# Reading the interface of a minibinder on a TIM barrel

The starting design was a helical minibinder of 66 residues. It sat against a xylose isomerase-like TIM barrel domain-containing protein from Lactobacillaceae, using its third and fourth helices and the loops next to them.

Target sequence: MTTPMIAANFLLLADEWQAGRSQAELMPELIDLGFDTIEIRREYFRNMTEEIPAVAQLARAHGVTLYYSVPDEVFVDGAVNPKLQGYLDEGKQLGIKKIKWNTGDFAHFTGDLAAVLTPLIDQGIEINIENDQTQTSGTLAPITAFLTAIKAAHVDLGYVYDLGNWPFVGADPVAAAQSLAPFVRYIHVKDDVTTGTHPVTVPLDEGDLPWRDILDILPQDVPVALEYPTGAHDVITIGQKKLAQYYAAK

Starting binder sequence: MKTKREKAFEKAKEIYKKHGDDGEEALKKKFKEATIEELYEYLRKDLDNPATKEIFILFKMEFFTI

Computed backbone of the complex, before any changes:
């Protein structure tokens, strides 16, 4: 068994980004830590005109695979979101392999899924939705309804399983993994402290999520990203080692 | 003593001021009535606005750690 791709989401460097450094300026730090797959956060762009080409250039120069996390929805008010093509255009400039959205208001959509989504799918970028921290886009029933409908319509759209978002919506991560595993193409890995007034996302083994048991349920051959605030490179390296050790023992 | 939610709103006011954006009153109205999830969805719909984006990221870190 081989270890799957271990990716870095830029949430790992949130403190340095918040202090003013761009994703392009920070990307070499992730490369130096050994990541060859990096997930860019759209909301971390302050000047897209300058930063998209800079990120793309660095990725090409260092052979880095890019994924794109976009905090927007496939369906807005029951209709396909008109912004989605723009996100794919940005992704093409970046040179991304995967883009992530959130489901949104699929419940009120009454049109032809294949007709509205196939034009987006046919552009050579893998599209996935992710469970977020909202009732509409982050709970089991609406996500299952959408992914089941997508499968029935033969639309090539998949799913990013985020381990830590379930407690924020009162859902059980283990039960969700058991139901959604067949759809999973990418995993966002984190831990949570769930004993307070609301959950807090923390580095692996600093919380109370059974993340190893959850990963046992999920596909063993899809990419996994570390996605949590760290405050230090050593915390990132610890997470890399824990994931590598987990997969090496499988 | 200000709550975590009130402290976040004060930071949002400074962000609007920094960007010369007049969104403070609309946010203030939403802030009094909306849940944290509803505020997240409100902000998410306007992320092409630089002030809204910065406030969205602030709220994500303060309330969602994402």
């Amino acid at each position: 068994m081989t270890t799957p791709m271990i990716a870095a989401n830029f949430l790992l460097l949130a403190d340095e980004w918040q202090a003013g450094r761009s994703q392009a300026e920070l990307m070499p730090e992730l490369i130096d830590l050994g990541f060859d797959t990096i997930e860019i956060r759209r909301e971390y762009f302050r000047n897209m005109t300058e930063e998209i080409p800079a990120v793309a250039q660095l990725a090409r120069a260092h052979g880095v695979t890019l994924y794109y996390s976009v905090p927007d929805e496939v369906f807005v008010d029951g209709a396909v979101n008109p912004k989605l093509q723009g996100y794919l255009d940005e992704g093409k400039q970046l040179g991304i392999k995967k883009i992530k959205w959130n489901t949104g208001d699929f419940a009120h959509f009454t049109g032809d899924l294949a007709a509205v989504l196939t034009p987006l799918i046919d552009q050579g970028i893998e599209i996935n939705i992710e469970n977020d921290q909202t009732q509409t886009s982050g709970t089991l029933a609406p996500i299952t309804a959408f992914l089941t409908a997508i499968k029935a319509a033969h639309v090539d759209l998949g799913y990013v399983y985020d381990l830590g978002n379930w407690p924020f919506v009162g859902a059980d991560p283990v039960a969700a993994a058991q139901s959604l595993a067949p759809f999973v193409r990418y995993i966002h890995v984190k831990d949570d402290v769930t004993t307070g007034t609301h959950p807090v996302t923390v580095p692996l083994d600093e919380g109370d999520l059974p993340w190893r048991d959850i990963l046992d349920i999920l596909p063993q051959d899809v990419p996994v990203a570390l996605e949590y605030p760290t405050g230090a490179h050593d915390v990132i390296t610890i997470g890399q080692k824990k994931l590598a050790q987990y997969y090496a023992a499988k | 003593m200000k709550t975590k939610r009130e402290k976040a709103f004060e930071k949002a006011k400074e962000i609007y001021k920094k960007h010369g954006d007049d969104g403070e009153e609309a946010l203030k109205k939403k802030f009094k009535e909306a849940t944290i999830e509803e505020l997240y969805e409100y902000l998410r719909k306007d992320l092409d606005n630089p002030a809204t984006k910065e406030i969205f990221i602030l709220f994500k870190m303060e309330f969602f750690t994402i």

All structures and binding effects described here were inferred by computation, and none was measured.

On the binder's third helix, Glu37, Tyr40 and Glu41 gathered around target Thr134, with Glu37 also hydrogen bonding to the backbone of target Gln135. Binder Arg44 formed salt bridges with target Glu73 and Asp132, and in the following loop, binder Asp48 paired with target Arg42.

Along the fourth helix, binder Lys53, Ile57 and Lys60 lined up beside target Glu43, while binder Phe56 leaned on target Pro71. Farther on, binder Met61 met target Ala14 and Pro229, and binder Phe64 met target Gln133 and Phe168. In the binder's short tail, Thr65 hydrogen bonded to target Thr201.

## The charged faces of the two helices

The first mutant, Arg44His in the binder's third helix, sent computed binding down sharply. Arginine had bridged target Glu73 and Asp132 and hydrogen bonded to target Asn102, and with histidine the binder could not be placed reliably. Histidine is shorter and mostly uncharged at neutral pH, so it was probably a poor partner for those acids.

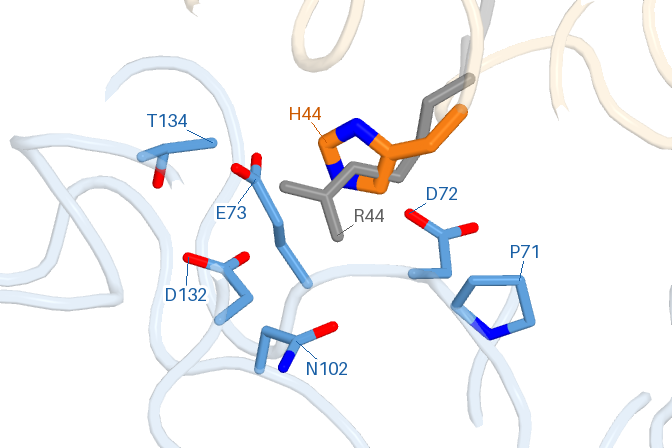
Binder mutation Arg44His, with the old side chain in gray, the new one in orange, and target residues including Glu73, Asn102 and Asp132 in blue. Each close-up shows one of several predicted models, with close polar atoms joined by dashes; a bond that most other predictions lack is treated as absent in the text.

Lys53Val and Lys60Trp, made together on the fourth helix, greatly decreased predicted affinity. Binder Lys53 had lain against target Glu43 and hydrogen bonded to the backbone of target Phe45, while Lys60 had formed a salt bridge with the same glutamate. The mutant gave no trustworthy model of the complex. Removing both positive charges beside an acid is a plausible cause, though the cost cannot be divided between the mutations.

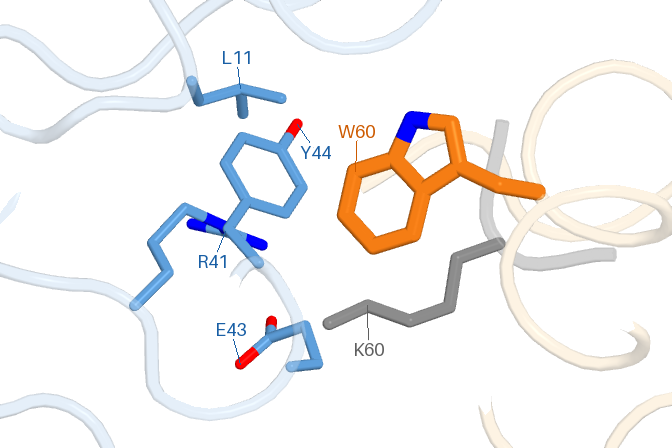
Binder Lys60Trp beside target Leu11, Arg41, Glu43 and Tyr44.

With Arg44Gln and Phe64Ser, one on each helix, computed binding went far down, and the binding mode became uncertain. Glutamine can hydrogen bond but has no charge to offer target Glu73 and Asp132. Serine is much too small to cover target Gln133 and Phe168 as the phenylalanine ring had. Either loss could have mattered.

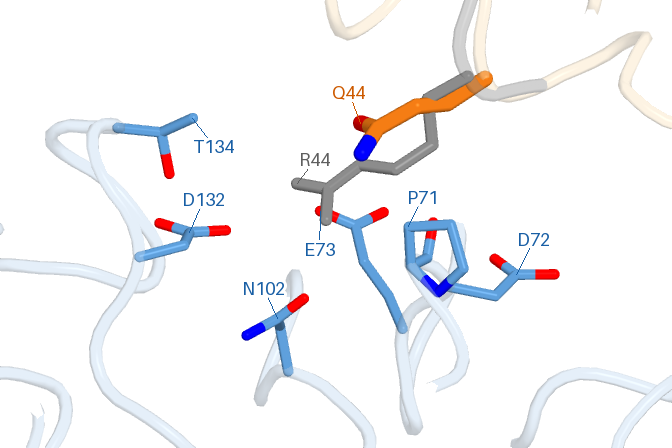
Binder Arg44Gln, overlaid on the earlier design's pose, near target Glu73, Asn102 and Asp132.

## The end of the fourth helix and the tail

Pairing Met61Ile with Ile66Val decreased predicted affinity. Binder Met61 had rested against target Ala14 and Pro229, whereas the terminal Ile66 had only grazed its target neighbors, among them Leu11 and Gln133. Both swaps kept a hydrophobic side chain but shortened its reach. The mutant's position on the target was too uncertain to show whether that was the reason.

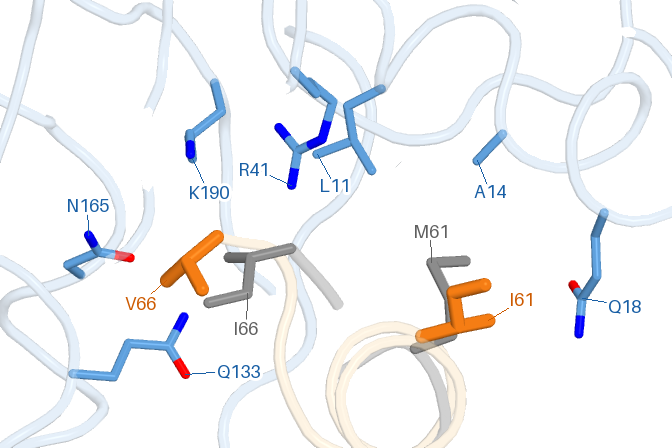
Binder Met61Ile and Ile66Val among target residues including Leu11, Ala14, Gln18 and Gln133.

The combination of Phe63Asn and Ile66Arg brought a large drop in computed binding and left no dependable placement. The old contacts explain little, since binder Phe63 had merely brushed target Phe168 and Ile66 was also loosely engaged. Asparagine may have weakened the helix, or arginine may have been repelled by target Arg41 and Lys190.

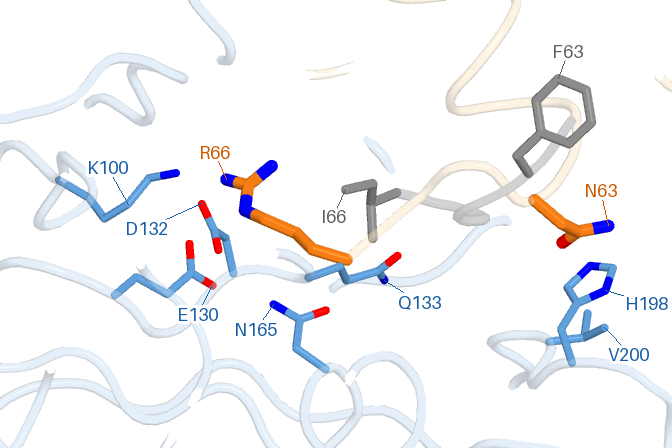
Binder Phe63Asn and Ile66Arg, overlaid on the earlier design's pose, with target residues including Asp132, Gln133, Asn165 and His198.

## Around target Glu73

Glu41Asn, in the third helix, increased predicted affinity. Binder Glu41 had made contact with target Thr134, but it also held a negative charge close to target Glu73 and Asp132. The neutral asparagine only skimmed Glu73 and Thr134, so the gain probably came from relieving repulsion. A residue can touch the target and still cost more than it contributes. This mutant became the working design, and Asn41 was carried forward.

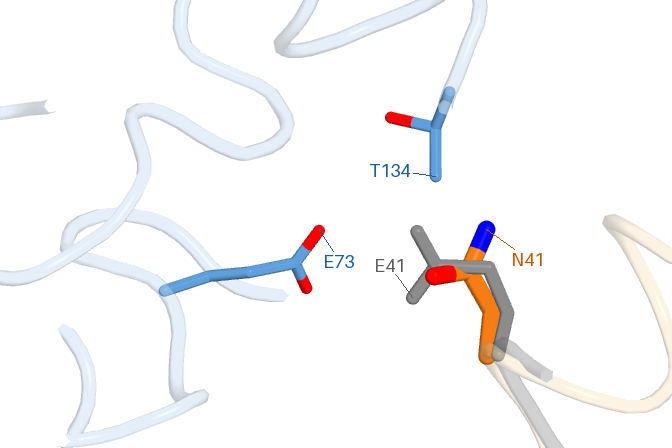
Binder Glu41Asn next to target Glu73 and Thr134.

On that background, Arg44Ile with Ile57Phe drove computed binding steeply down. No reliable complex emerged. Isoleucine at binder position 44 could not replace the salt bridges to target Glu73 and Asp132, which may be explanation enough. A bulkier ring at position 57 might also have crowded target Trp17 and Glu43, where Ile57 had nestled.

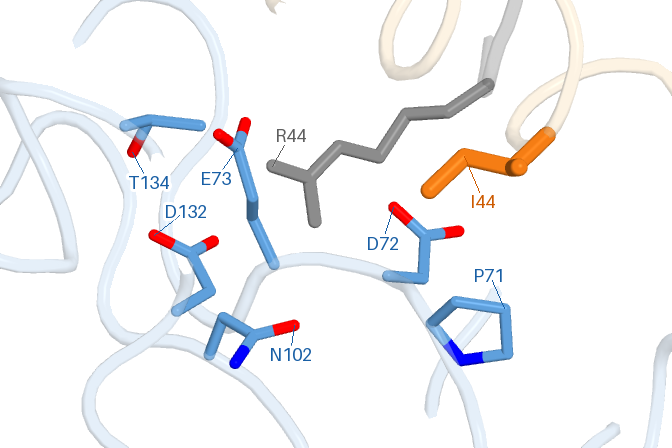
Binder Arg44Ile facing target Pro71, Asp72, Glu73 and Asp132.

## Along the fourth helix

Predicted affinity decreased with the single mutation Phe63Ser. The binder's phenylalanine had been in marginal contact with target Phe168, and the serine was in equally marginal contact with target His198. Elsewhere, binder Ile66 lost its packing against target Gln133. The ring may therefore have helped indirectly, by keeping the helix end and tail in position.

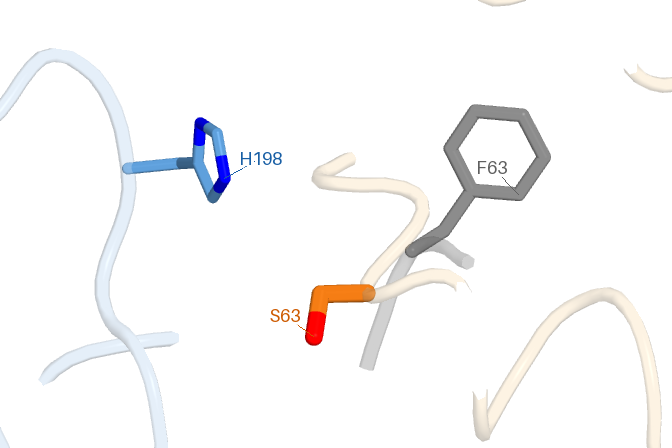
Binder Phe63Ser near target His198.

A mutant carrying Lys60Tyr in the helix and Thr65Leu in the tail lowered computed binding. Binder Tyr60 gave up the salt bridge to target Glu43 for glancing contacts with target Arg41 and Gln133. Leu65 stayed against target Thr201 but no longer reached Pro229, and binder Phe56 came away from target Pro71. Although Lys60 had sat near the like charge of target Arg41, any relief from removing it seems to have been outweighed by these losses.

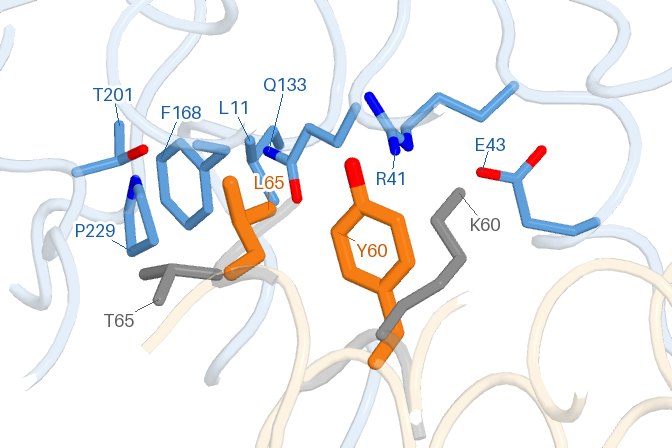
Binder Lys60Tyr and Thr65Leu with target residues including Arg41, Glu43, Thr201 and Pro229.

When Lys53Leu was tried alone, predicted affinity decreased. Leucine still lay against target Glu43, but it could not make lysine's hydrogen bond to the backbone of target Phe45. Binder Arg44 gained a hydrogen bond to the backbone of target Pro71, and binder Ile57 gained contact with target Tyr44, without making up the difference. This suggests that lysine's charged tip mattered here, beyond its hydrocarbon stem.

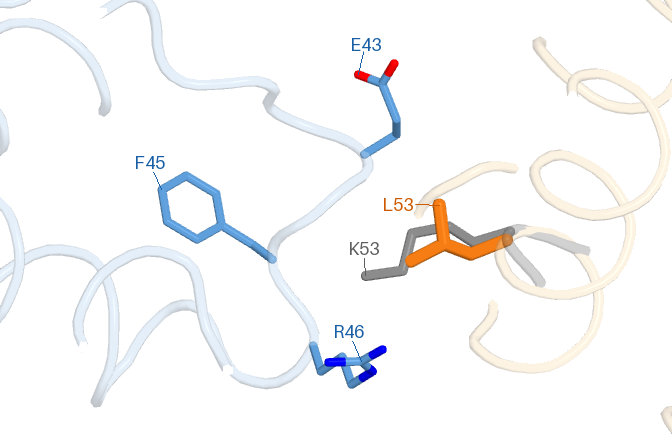
Binder Lys53Leu beside target Glu43, Phe45 and Arg46.

Phe64Val took computed binding down. Valine kept contact with target Gln133, but the backbone hydrogen bond to that residue disappeared. New packing by binder Phe56 and Ile57, against target Glu43 and Tyr44 respectively, did not compensate. Valine branches close to the backbone and is less comfortable in a helix, so it may have shifted the helix end.

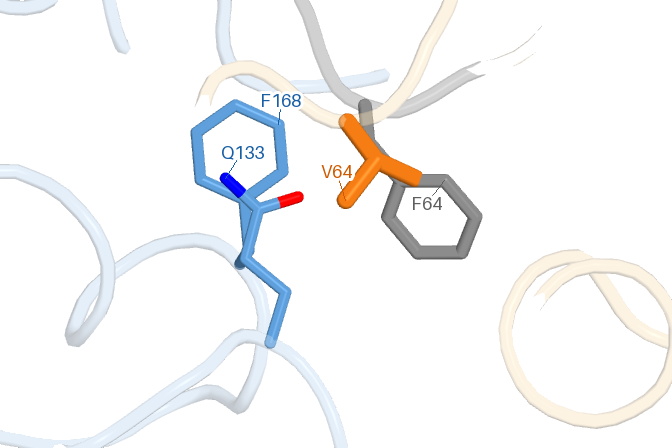
Binder Phe64Val with target Gln133 and Phe168.

Arg44His returned alongside Thr65Tyr, and predicted affinity decreased greatly. Binder Thr65 had fitted against target Thr201 and Pro229, but the mutant could not be positioned well enough to say where tyrosine went. Because Arg44His had already caused a large loss alone, this result says little about the tail.

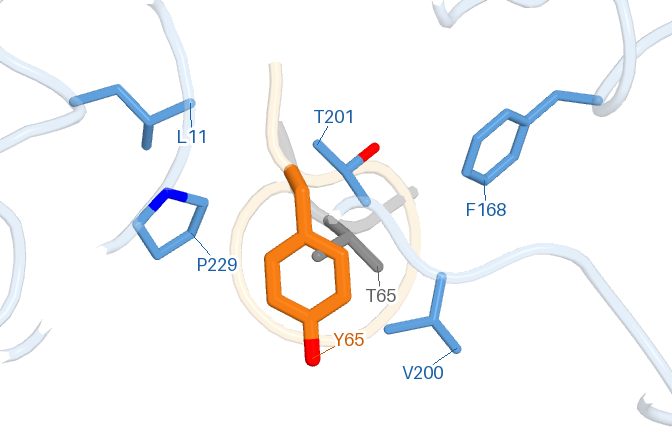
Binder Thr65Tyr near target residues including Val200, Thr201 and Pro229.

## Target Asp15 and the loops across the site

Ile57Val and Met61Arg, a turn apart on the fourth helix, raised computed binding. In the working design, binder Met61 had only a faint contact with target Gln18. Arginine formed a salt bridge with target Asp15 and lay against Pro229, while the smaller Val57 preserved the contacts with target Trp17 and Glu43. Binder Arg44, Phe64 and Thr65 also picked up packing against target Pro71, Phe168 and Val200, respectively. The new charge pair is an appealing explanation, but neither mutation was tested alone. Both joined Asn41 in the working design.

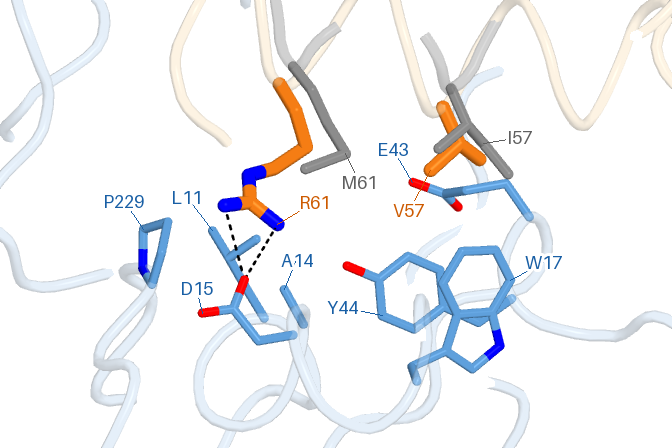
Binder Ile57Val and Met61Arg with target residues including Asp15, Trp17, Glu43 and Pro229.

Next came Arg44Ser, which produced a large decrease in predicted affinity and no credible binding mode. The binder's arginine had lain along target Pro71 and Glu73 while keeping its salt bridges and its hydrogen bond to target Asn102. Serine, like histidine, lacks the reach and dependable positive charge that this acidic patch appeared to need.

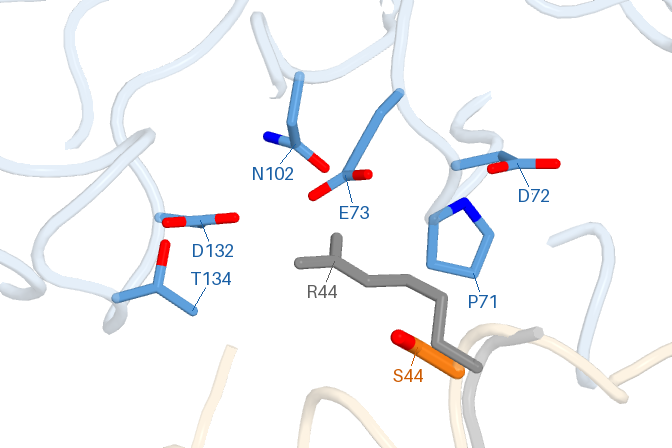
Binder Arg44Ser with target residues including Pro71, Glu73, Asn102 and Asp132.

With Leu47Ile in the connecting loop and Phe64Met in the fourth helix, computed binding went up. Binder position 47 remained peripheral, brushing target Pro71 and now Glu43. Met64 gave up target Phe168 but stayed against Gln133 and restored the backbone hydrogen bond to it, which the working design had lacked. A flexible, unbranched side chain may suit this helix end better than valine did.

Other contacts shifted as well. Binder Arg44 exchanged target Asp132 for Asp72 as a salt bridge partner and lost its hydrogen bond to Asn102. Binder Asp48 gained a salt bridge with target Lys83, and binder Thr65 drew away from target Val200. The gain cannot be assigned to either mutation, and both were carried forward.

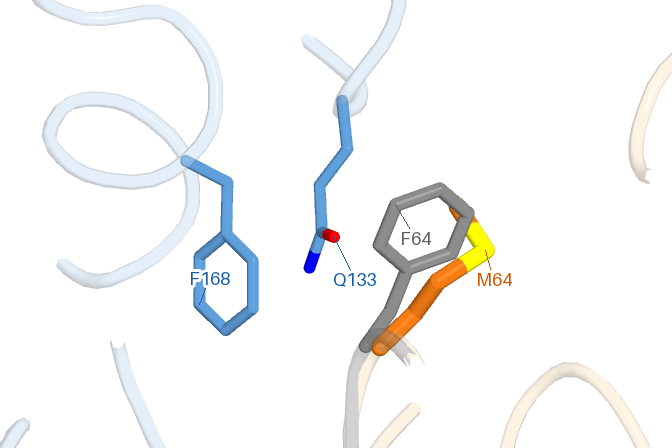
Binder Phe64Met beside target Gln133 and Phe168.

Val57Ile together with Arg61Glu decreased predicted affinity by a wide margin. Binder Ile57 kept target Trp17 and Glu43 but lost the contact that valine by then had with Tyr44. Glu61 lost arginine's salt bridge to target Asp15 and its packing against Ala14 and Pro229, and just grazed Gln18. The binder's tail gained some packing, but Thr65 lost its hydrogen bond to the backbone of target Thr201. Since earlier working designs had tolerated Ile57, the charge reversal near Asp15 is the likelier cause, though it was not isolated.

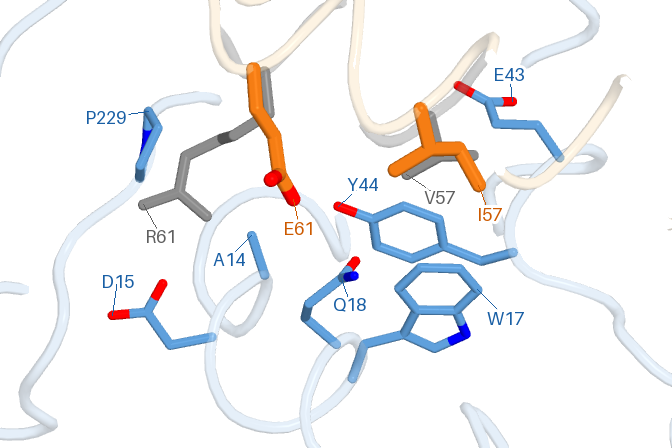
Binder Val57Ile and Arg61Glu with target residues including Asp15, Trp17, Gln18 and Tyr44.

Computed binding fell steeply for Arg44Pro combined with Met64Ile, and the complex could not be modelled with confidence. Proline removed the charge that had paired with target Asp72 and Glu73, and probably disturbed the binder's third helix too. Isoleucine, branched like valine, may have added a penalty beside target Gln133.

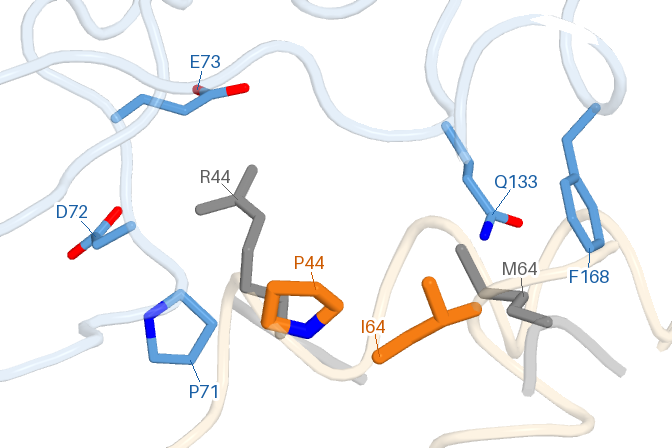
Binder Arg44Pro and Met64Ile, overlaid on the earlier design's pose, with target Pro71, Asp72, Glu73, Gln133 and Phe168.

## The interface as a whole

The best design overall carried Glu41Asn, Leu47Ile, Ile57Val, Met61Arg and Phe64Met. Its computed binding was far above that of the start, and its interface was predicted with confidence.

Final binder sequence: MKTKREKAFEKAKEIYKKHGDDGEEALKKKFKEATIEELYNYLRKDIDNPATKEIFVLFKREFMTI

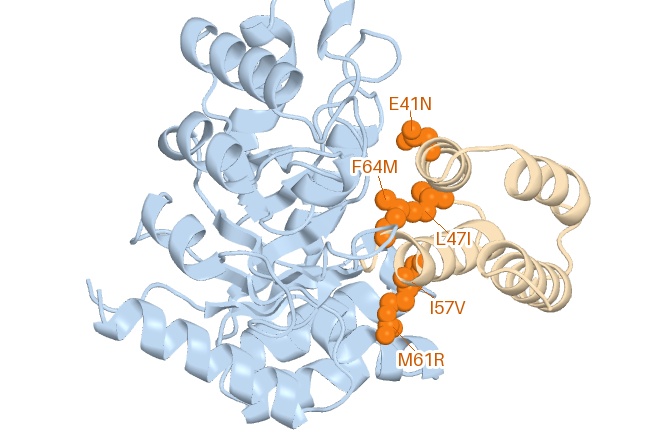
The whole final complex, with the target in pale blue, the binder in pale orange, and side chains that differ from the start as orange spheres.

The predictions favored a binder that answers this target's acids with long, positively charged side chains. Arginine at binder position 44, facing target Asp72 and Glu73, was the clearest case, as every mutant that replaced it had much lower computed binding. Lysine was preferred to leucine at position 53, beside target Glu43. Lysine at 60 and arginine at 61, paired with target Glu43 and Asp15, were also favored, although that evidence came from double mutants. At position 41, close to the target's acidic loops, a neutral amide did better than an acid.

Between the charges, the predictions favored a compact hydrophobic residue at binder position 57 against target Trp17, phenylalanine at 63, and methionine or phenylalanine at 64 against target Gln133. The best design also kept Thr65, hydrogen bonded to target Thr201. Binder Glu37, Tyr40, Asp48 and Phe56 completed the interface but were never varied. The changes to avoid, as modelled, were acids at 41 or 61, loss of the charged tips at 44 and 53, small polar residues at 63, and short or beta-branched residues at 64.